A binding site that mixes greasy and charged surfaces poses a double problem: a partner must cover the nonpolar groups while satisfying the polar ones it takes out of water. Such a site, assembled from helices, strands and loops, was the one considered here, on the reductase subunit of a Streptomyces flavin-dependent monooxygenase. The binder was a 120-residue nanobody. All structures and binding effects described here were computed, and none was measured.

Target sequence: MIVRVTGTDVVIEGGDDLTRLHVATALAPDAATQVLCRARVGRLADDGTVLLDLEALRVRASEWDVPDGWGARWQAMIDFAGRKGWLSADGRSVQAHVEWEG

Starting nanobody: QVQLQESGGGLVQAGGSLRLSCAASGSIVGRSTTGWYRQAPGKQRELVAAIFYPGRIKYANSVKGRFTISRDNAANTVYLQMNSLKPEDTAVYYCNVKLPLFGPETLNYWGQGTQVTVSS

Predicted structure:
Amino acid sequence: MIVRVTGTDVVIEGGDDLTRLHVATALAPDAATQVLCRARVGRLADDGTVLLDLEALRVRASEWDVPDGWGARWQAMIDFAGRKGWLSADGRSVQAHVEWEG
Amino acid sequence: QVQLQESGGGLVQAGGSLRLSCAASGSIVGRSTTGWYRQAPGKQRELVAAIFYPGRIKYANSVKGRFTISRDNAANTVYLQMNSLKPEDTAVYYCNVKLPLFGPETLNYWGQGTQVTVSS
């Protein structure tokens, strides 16, 4: 899935593709951070990655029709991120890279 | 792990055309952000054109309307069609593939570059 940060909101693209997860934006870092924080989806980390709130993503990605078994694939994605060490210490957030399109 | 092989560069007169190709050794082009960059002598490398995964296209203002980026996912190849070439387009052109999978890092691959020289 792609977490698109627009000038005003956060939009999920490809919410059924759980083999990938990244942030995409044409905004500058300060503006993208403000939109992410206002939407309560995540924050920009010091290393230039984004820390994404997993429950916020799950709710937004499942607002649309999702295929049967999506929930199990979602959990498998989280389990994989955990094995890689990409989860926050409380397990509520995941690290993702940013595609800067601007 | 992934190798990029660029071709199609050369010498061309102003107003002419060239088509650059970038063949990837793995089946990654359709799953990646792909792009062409160029570097003229004494200048920094600059973006010419990109296809941001899954398909958004951006051009540098200096090449809009003259250059076209495309890809063939089955052939695992990225193209740059360069029309109405100008002496200012003279540079080494580099292919770039970024694989935006999952996690905090991207796999980022560069070709060796191909020279384009536009004579007046």

Numbering runs sequentially along each chain and follows no antibody scheme. At the start, the nanobody's CDR3 loop lay against the target's L21, H97 and helical residues M77, F80 and A81, while CDR1 and CDR2 met a more polar surface including R20 and E99. Each candidate was made by changing the working design, the best nanobody so far, and was compared with it.

## Candidate 1: P104->L

Following P104->L in CDR3, the nanobody was predicted to bind more weakly. Proline had rested against the target's W86 and Q95. Leucine kept these, reached T49 and made a backbone hydrogen bond to H97, while the binder's E105 gained a salt bridge to the target's K84. However, the binder's G103 lost part of its hydrogen bonding to H97, so the loop may have paid for its new contacts by shifting. The change was set aside.

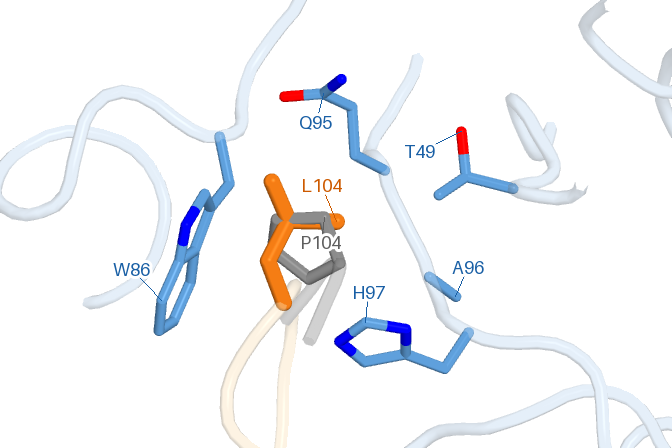
P104->L beside the target's T49, W86, Q95 and H97, with the old side chain in gray, the new one in orange and target residues in blue. Here and below, any dashes link polar atoms that lie close in one sampled model; the text goes by what most predictions agree on, which may be fewer bonds.

## Candidate 2: F52->L and L101->F

With F52->L in CDR2 and L101->F in CDR3, the predicted binding outlook was strongly negative. F52 had lain against the target's E99 and E101, and L101 had formed a main-chain hydrogen bond with the target's L21. The variant could not be placed reliably on the target, so neither change could be singled out. Both were dropped.

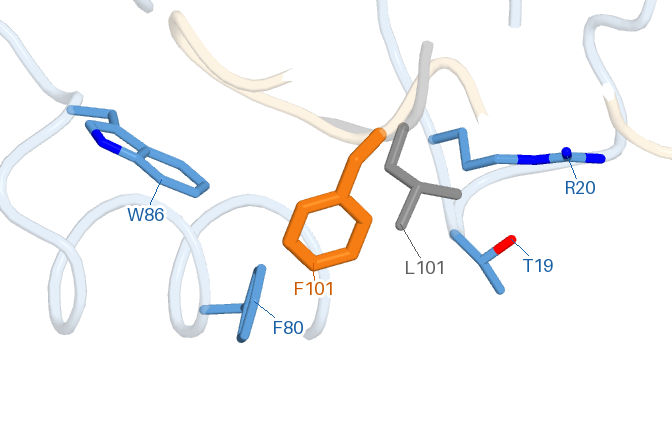
L101->F with the target's T19, R20, F80 and W86.

## Candidate 3: V29->I

The V29->I variant had a predicted affinity similar to that of the working design. Neither side chain at this CDR1 position made lasting contact with the target, so the extra carbon presumably had nothing to cover. The binder's P100 lost a backbone hydrogen bond to the target's R20 at no evident cost. Valine stayed.

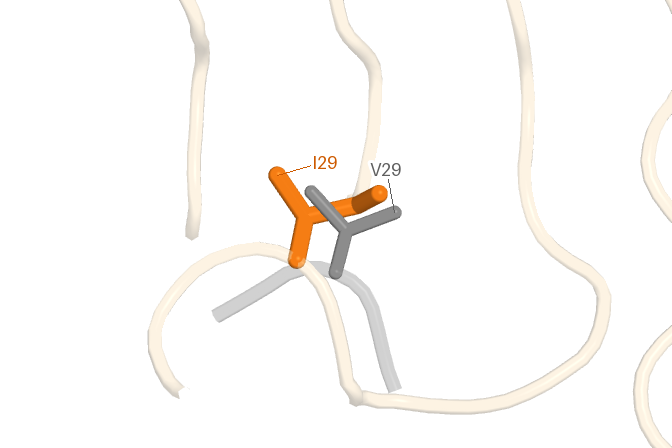
V29->I, with no target residue near enough to be drawn.

## Candidate 4: G103->V

Under G103->V in CDR3, interaction with the target was predicted to be strongly disfavoured. Glycine had hydrogen-bonded through its backbone to the target's H97, and with valine no dependable binding geometry emerged. Valine branches right beside the main chain, which may have hindered so close an approach. The change was rejected.

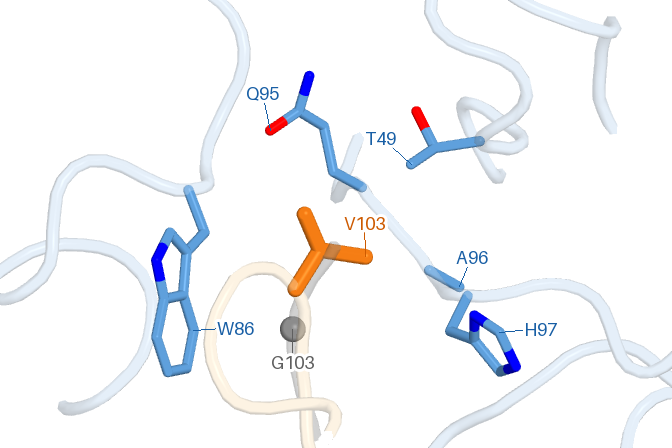
G103->V near the target's W86, Q95, A96 and H97.

## Candidate 5: P100->W and G103->A

Following P100->W and G103->A, both in CDR3, the nanobody was predicted to bind more strongly. Tryptophan kept proline's contacts with the target's H22 and H97 and its backbone hydrogen bond to R20. It also spread over V98 and E99 and hydrogen-bonded to E99, as suits a broad ring with an NH donor.

Alanine preserved the main-chain bond to the target's H97, added one to L21 and touched W86. Nearby, the binder's F102 gained contact with T19 and R20, and its P104 made a backbone bond to H97. The loop appeared better seated, although the credit could not be divided between the changes. Both entered the working design.

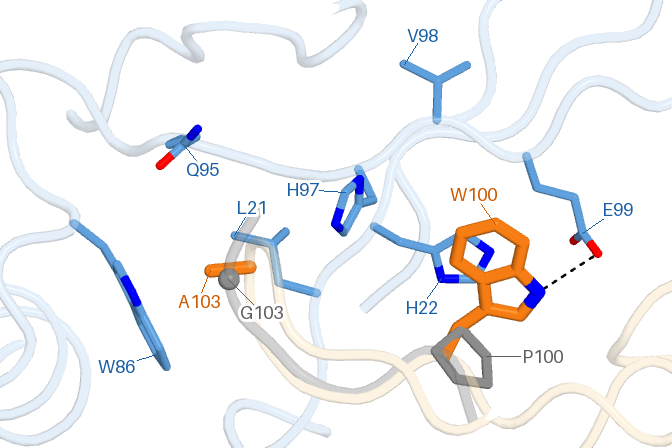
P100->W and G103->A among the target's L21, H22, W86, H97, V98 and E99.

## Candidate 6: P104->L

For P104->L, now alongside the binder's W100 and A103, the predicted binding outlook was positive. Leucine retained proline's contacts with the target's W86 and Q95 and the backbone bond to H97, and extended its nonpolar surface over A96 and H97. Unlike in the first candidate, no neighbouring hydrogen bond was sacrificed. The remodelled loop probably presented the leucine differently, which would explain how the same change could have opposite effects. It was carried forward.

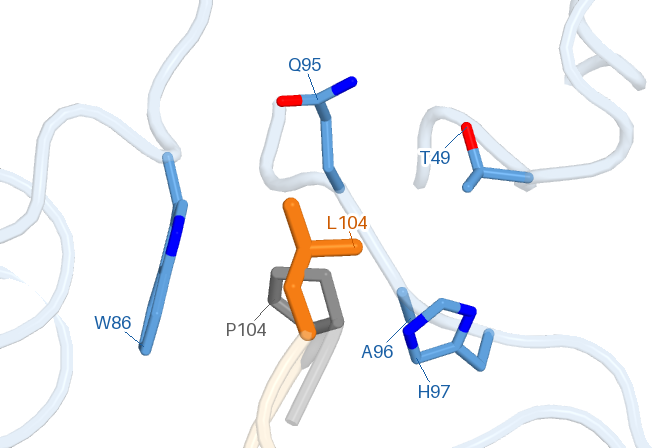
P104->L beside the target's W86, Q95, A96 and H97.

## Candidate 7: Y53->V and F102->I

The variant combining Y53->V in CDR2 with F102->I in CDR3 had a much lower predicted affinity. Tyrosine had covered the target's I2 and R20, whereas valine only grazed I2. Phenylalanine had occupied a largely hydrophobic pocket formed by the target's T19, R20, L21, M77, F80, A81 and W86, and isoleucine no longer reached L21, A81 or W86. Either loss of ring surface could have been costly, and neither change was kept.

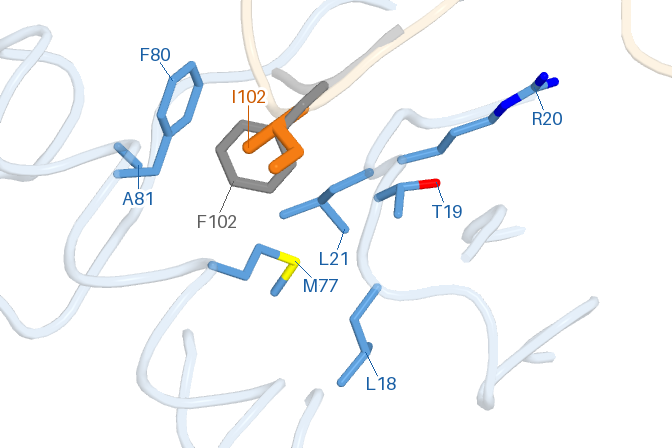
F102->I among the target's T19, R20, L21, M77, F80 and A81.

## Candidate 8: L101->Y

Under L101->Y in CDR3, interaction with the target was predicted to be disfavoured. Both residues made the same main-chain hydrogen bond to the target's L21, and the larger ring found no new partner. The contacts did not explain the decline. Leucine was retained.

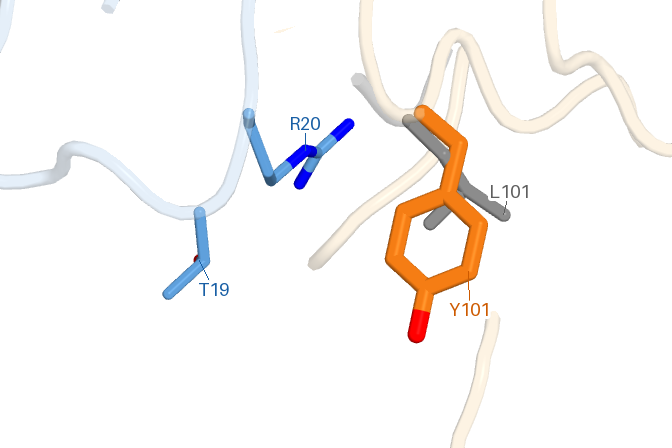
L101->Y near the target's T19 and R20.

## Candidate 9: F102->V and A103->M

Following F102->V and A103->M in CDR3, the nanobody was predicted to bind more weakly. Valine gave up the ring's contacts with the target's L21, A81 and W86. Methionine kept alanine's main-chain bonds and its contact with W86, and stretched to L21, M77, A81 and V94. Its flexible chain thus seemed to refill some of the vacated pocket, but the pair still fell short of phenylalanine and alanine and was discarded.

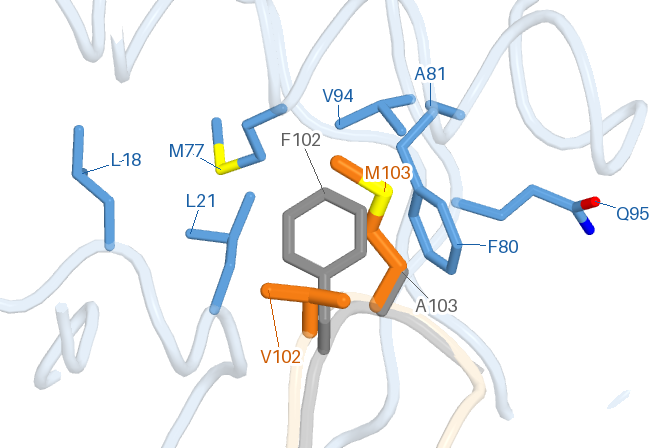
F102->V and A103->M with the target's L21, M77, F80, A81 and V94.

## Candidate 10: K58->R

For K58->R in CDR2, the predicted binding outlook was neutral. Lysine had hydrogen-bonded to the backbone of the target's last residue, G102, while arginine merely brushed A26 and E101. The binder's R56 also lost its hydrogen bond to the backbone of the target's E101. Such bonds near a chain end probably contribute little, since water can readily replace them. Lysine stayed.

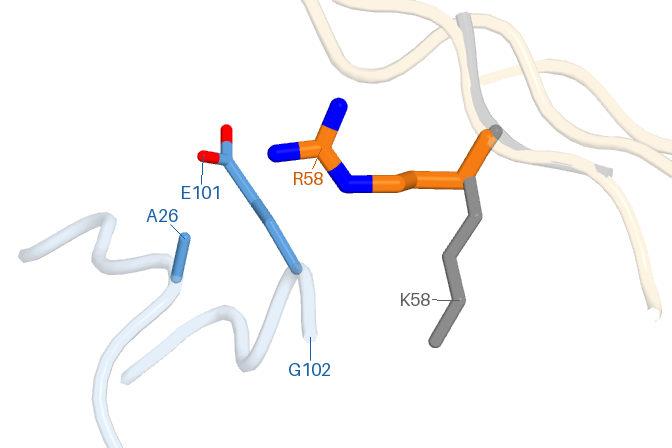
K58->R near the target's A26, E101 and G102.

## Candidate 11: P54->E

The P54->E variant had a much lower predicted affinity than the working design. This CDR2 proline had only skimmed the target's I2, R4 and E13. Glutamate lay against I2 but brought its negative charge close to E13, and the binder's T33 and Y53 lost their packing against the target's E99 and R20, respectively. Repulsion, perhaps together with the loss of proline's rigidity, may have displaced this side of the interface. The change was rejected.

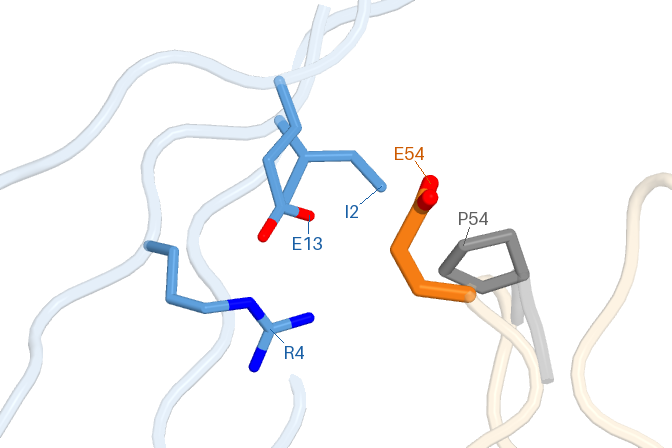
P54->E facing the target's I2, R4 and E13.

## Candidate 12: Y53->Q

Under Y53->Q in CDR2, interaction with the target was predicted to be disfavoured. Glutamine made a backbone hydrogen bond to the target's R4 but surrendered tyrosine's contacts with I2 and R20. A flat ring can cover both an aliphatic side chain and an arginine, and the new polar bond was apparently a poor exchange. Tyrosine remained.

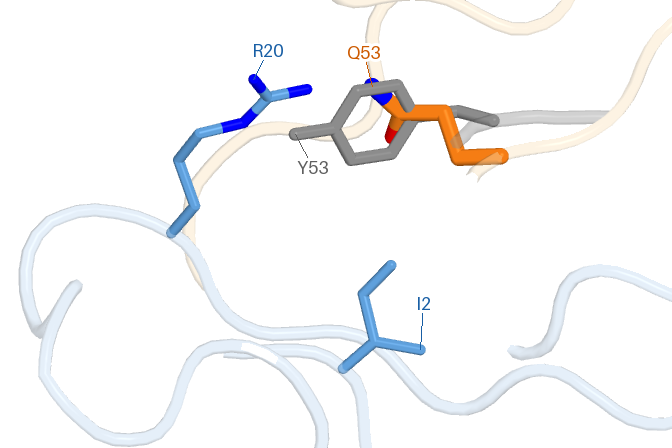
Y53->Q beside the target's I2 and R20.

## Candidate 13: F102->H

Following F102->H in CDR3, the nanobody was predicted to bind far more weakly. Histidine still touched the target's T19, F80 and W86 and hydrogen-bonded to the backbone of T19, but it lost R20, L21, M77 and A81. Aromatic character alone was evidently insufficient. The smaller, polar ring probably filled the pocket poorly and cost more to remove from water. Phenylalanine was kept.

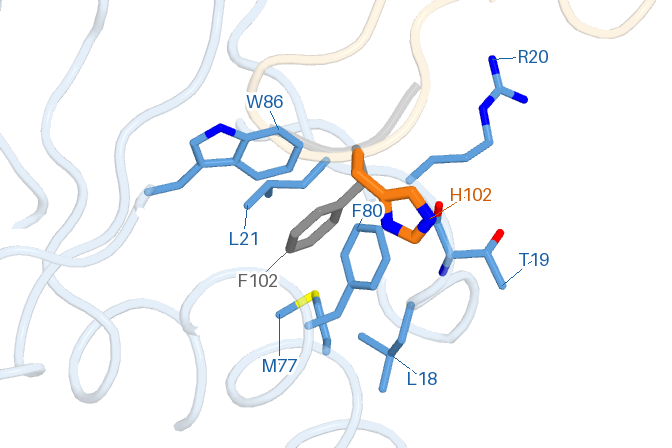
F102->H among the target's T19, R20, L21, M77, F80 and W86.

## Candidate 14: L99->V and E105->Y

With L99->V and E105->Y in CDR3, the predicted binding outlook was negative. Leucine and valine alike made only glancing contact with the target's R20. Glutamate had rested against the target's W86, which tyrosine scarcely reached. That loss, or the removal of a negative charge near the target's K84, may have mattered, but the two changes could not be separated. Neither was adopted.

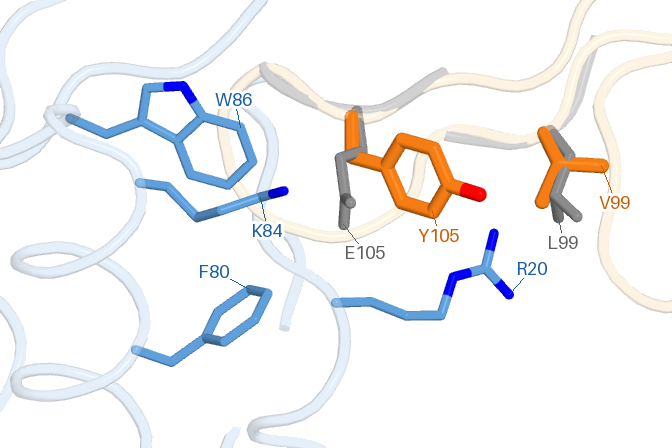
L99->V and E105->Y with the target's R20, F80, K84 and W86.

## Candidate 15: A103->V

The A103->V variant had a much lower predicted affinity. In CDR3, valine kept the main-chain bonds to the target's L21 and H97 and added V94 and Q95 to alanine's contact with W86. Farther away, the binder's R56 lost its bond to the backbone of the target's E101. These contacts hardly explained so large a fall, but valine had also fared badly in place of glycine, which suggested crowding or strain from its branching. Alanine stayed.

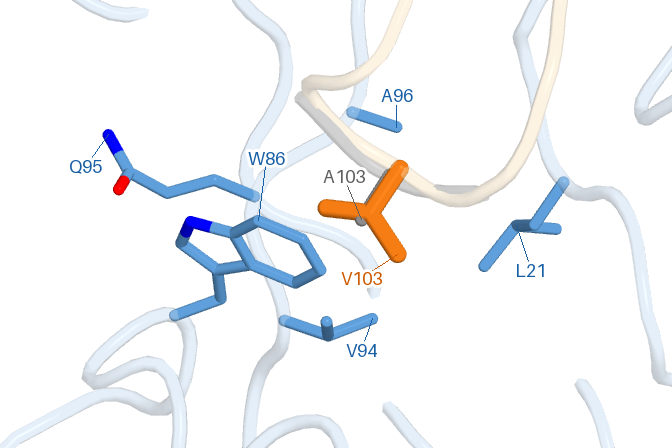
A103->V among the target's L21, W86, V94, Q95 and A96.

## Candidate 16: R56->K

Under R56->K in CDR2, interaction with the target was predicted to be essentially unaffected. Arginine had lain against the target's E101, hydrogen-bonded to its backbone and formed a salt bridge with it. Lysine kept only the salt bridge, suggesting that a positive charge was sufficient here. The working design retained arginine.

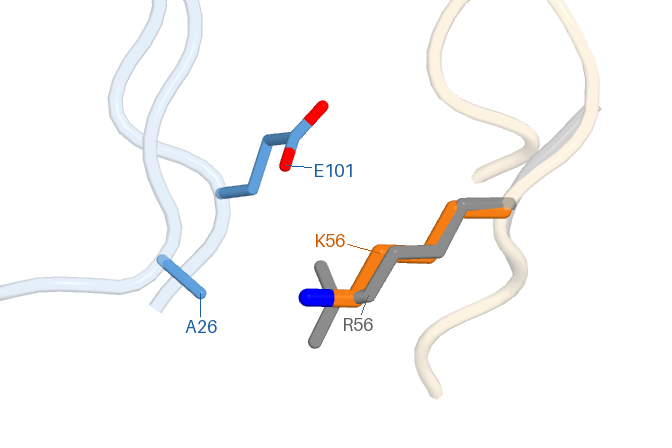
R56->K near the target's A26 and E101.

## Candidate 17: Y53->I and L104->F

Following Y53->I in CDR2 and L104->F in CDR3, the nanobody was predicted to bind far more weakly. Tyrosine had covered the target's I2 and R20, and leucine had fitted against W86 and Q95 through H97. The variant yielded no trustworthy arrangement of the complex. Losing one ring or accommodating the other could have been responsible, and both changes were dropped.

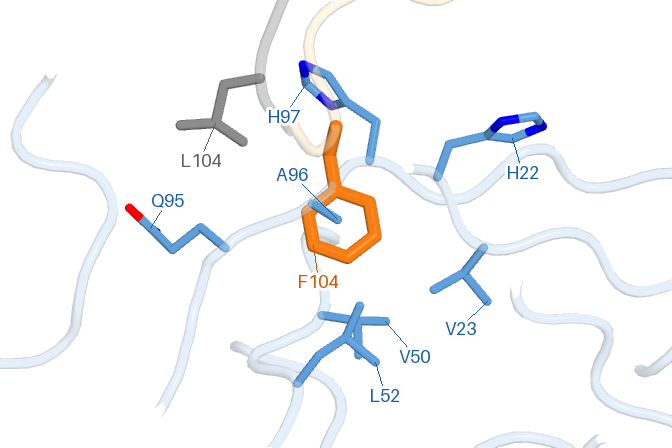
L104->F, laid onto the earlier design's pose, with the target's H22, Q95, A96 and H97.

## Candidate 18: R31->N and F52->H

With R31->N in CDR1 and F52->H in CDR2, the predicted binding outlook was strongly negative. Asparagine removed a positive charge near the target's R20 and still touched it, but lost the backbone hydrogen bond. Histidine kept phenylalanine's contacts with the target's E99 and E101 and hydrogen-bonded to E99. Meanwhile the binder's W100 lost its own bond to E99, and its T33 and Y53 lost packing against E99 and R20, respectively. The pair seemed to unsettle an existing network and was not kept.

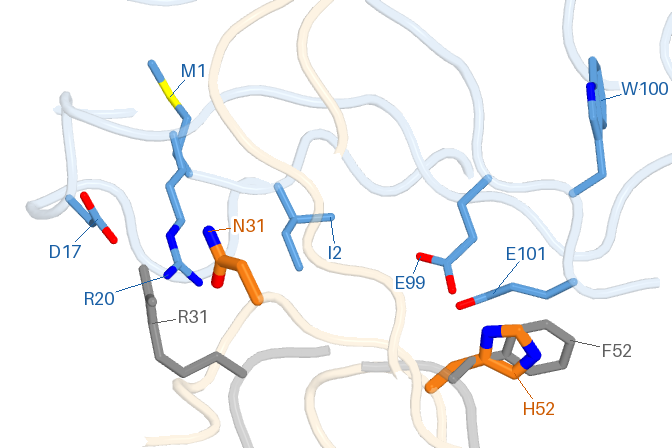
R31->N and F52->H with the target's I2, R20, E99 and E101.

## The resulting design

The best design overall was candidate 6, carrying P100->W, G103->A and P104->L. It was predicted to bind far better than the starting nanobody, with a confidently modelled interface.

Final nanobody: QVQLQESGGGLVQAGGSLRLSCAASGSIVGRSTTGWYRQAPGKQRELVAAIFYPGRIKYANSVKGRFTISRDNAANTVYLQMNSLKPEDTAVYYCNVKLWLFALETLNYWGQGTQVTVSS

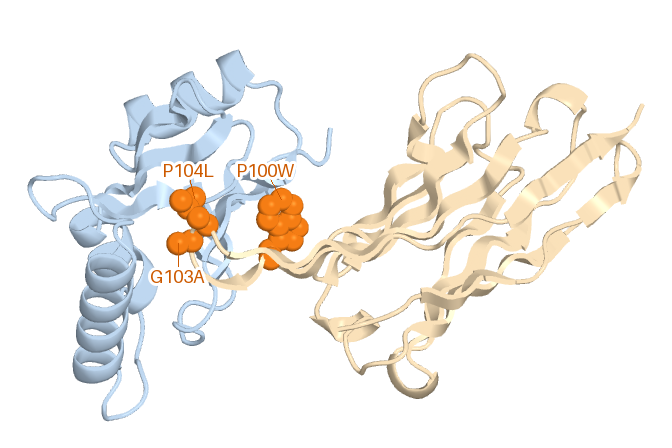
The final complex, with the target in pale blue, the binder in pale orange and the side chains that differ from the start as orange spheres.

## What the target wanted

The predictions favoured a CDR3 whose backbone bonded to the target's R20, L21 and H97, with a large nonpolar ring at binder position 102 filling the pocket beside M77, F80 and W86. Around this anchor they favoured tryptophan at 100, reaching the target's E99, together with a small alanine at 103. Leucine at 104 helped only once that pair was present.

In CDR2, they favoured tyrosine at 53 over the target's I2 and R20. The binder's F52 also seemed worth keeping, though it was never changed alone. Arginine and lysine served about equally at 56 and 58, as did valine and isoleucine at 29 in CDR1.

The predictions argued against a smaller or polar residue at 102, valine at 103, tyrosine at 101 and a negative charge at 54 near the target's E13. New hydrogen bonds did not make up for lost ring packing at 53 or 102.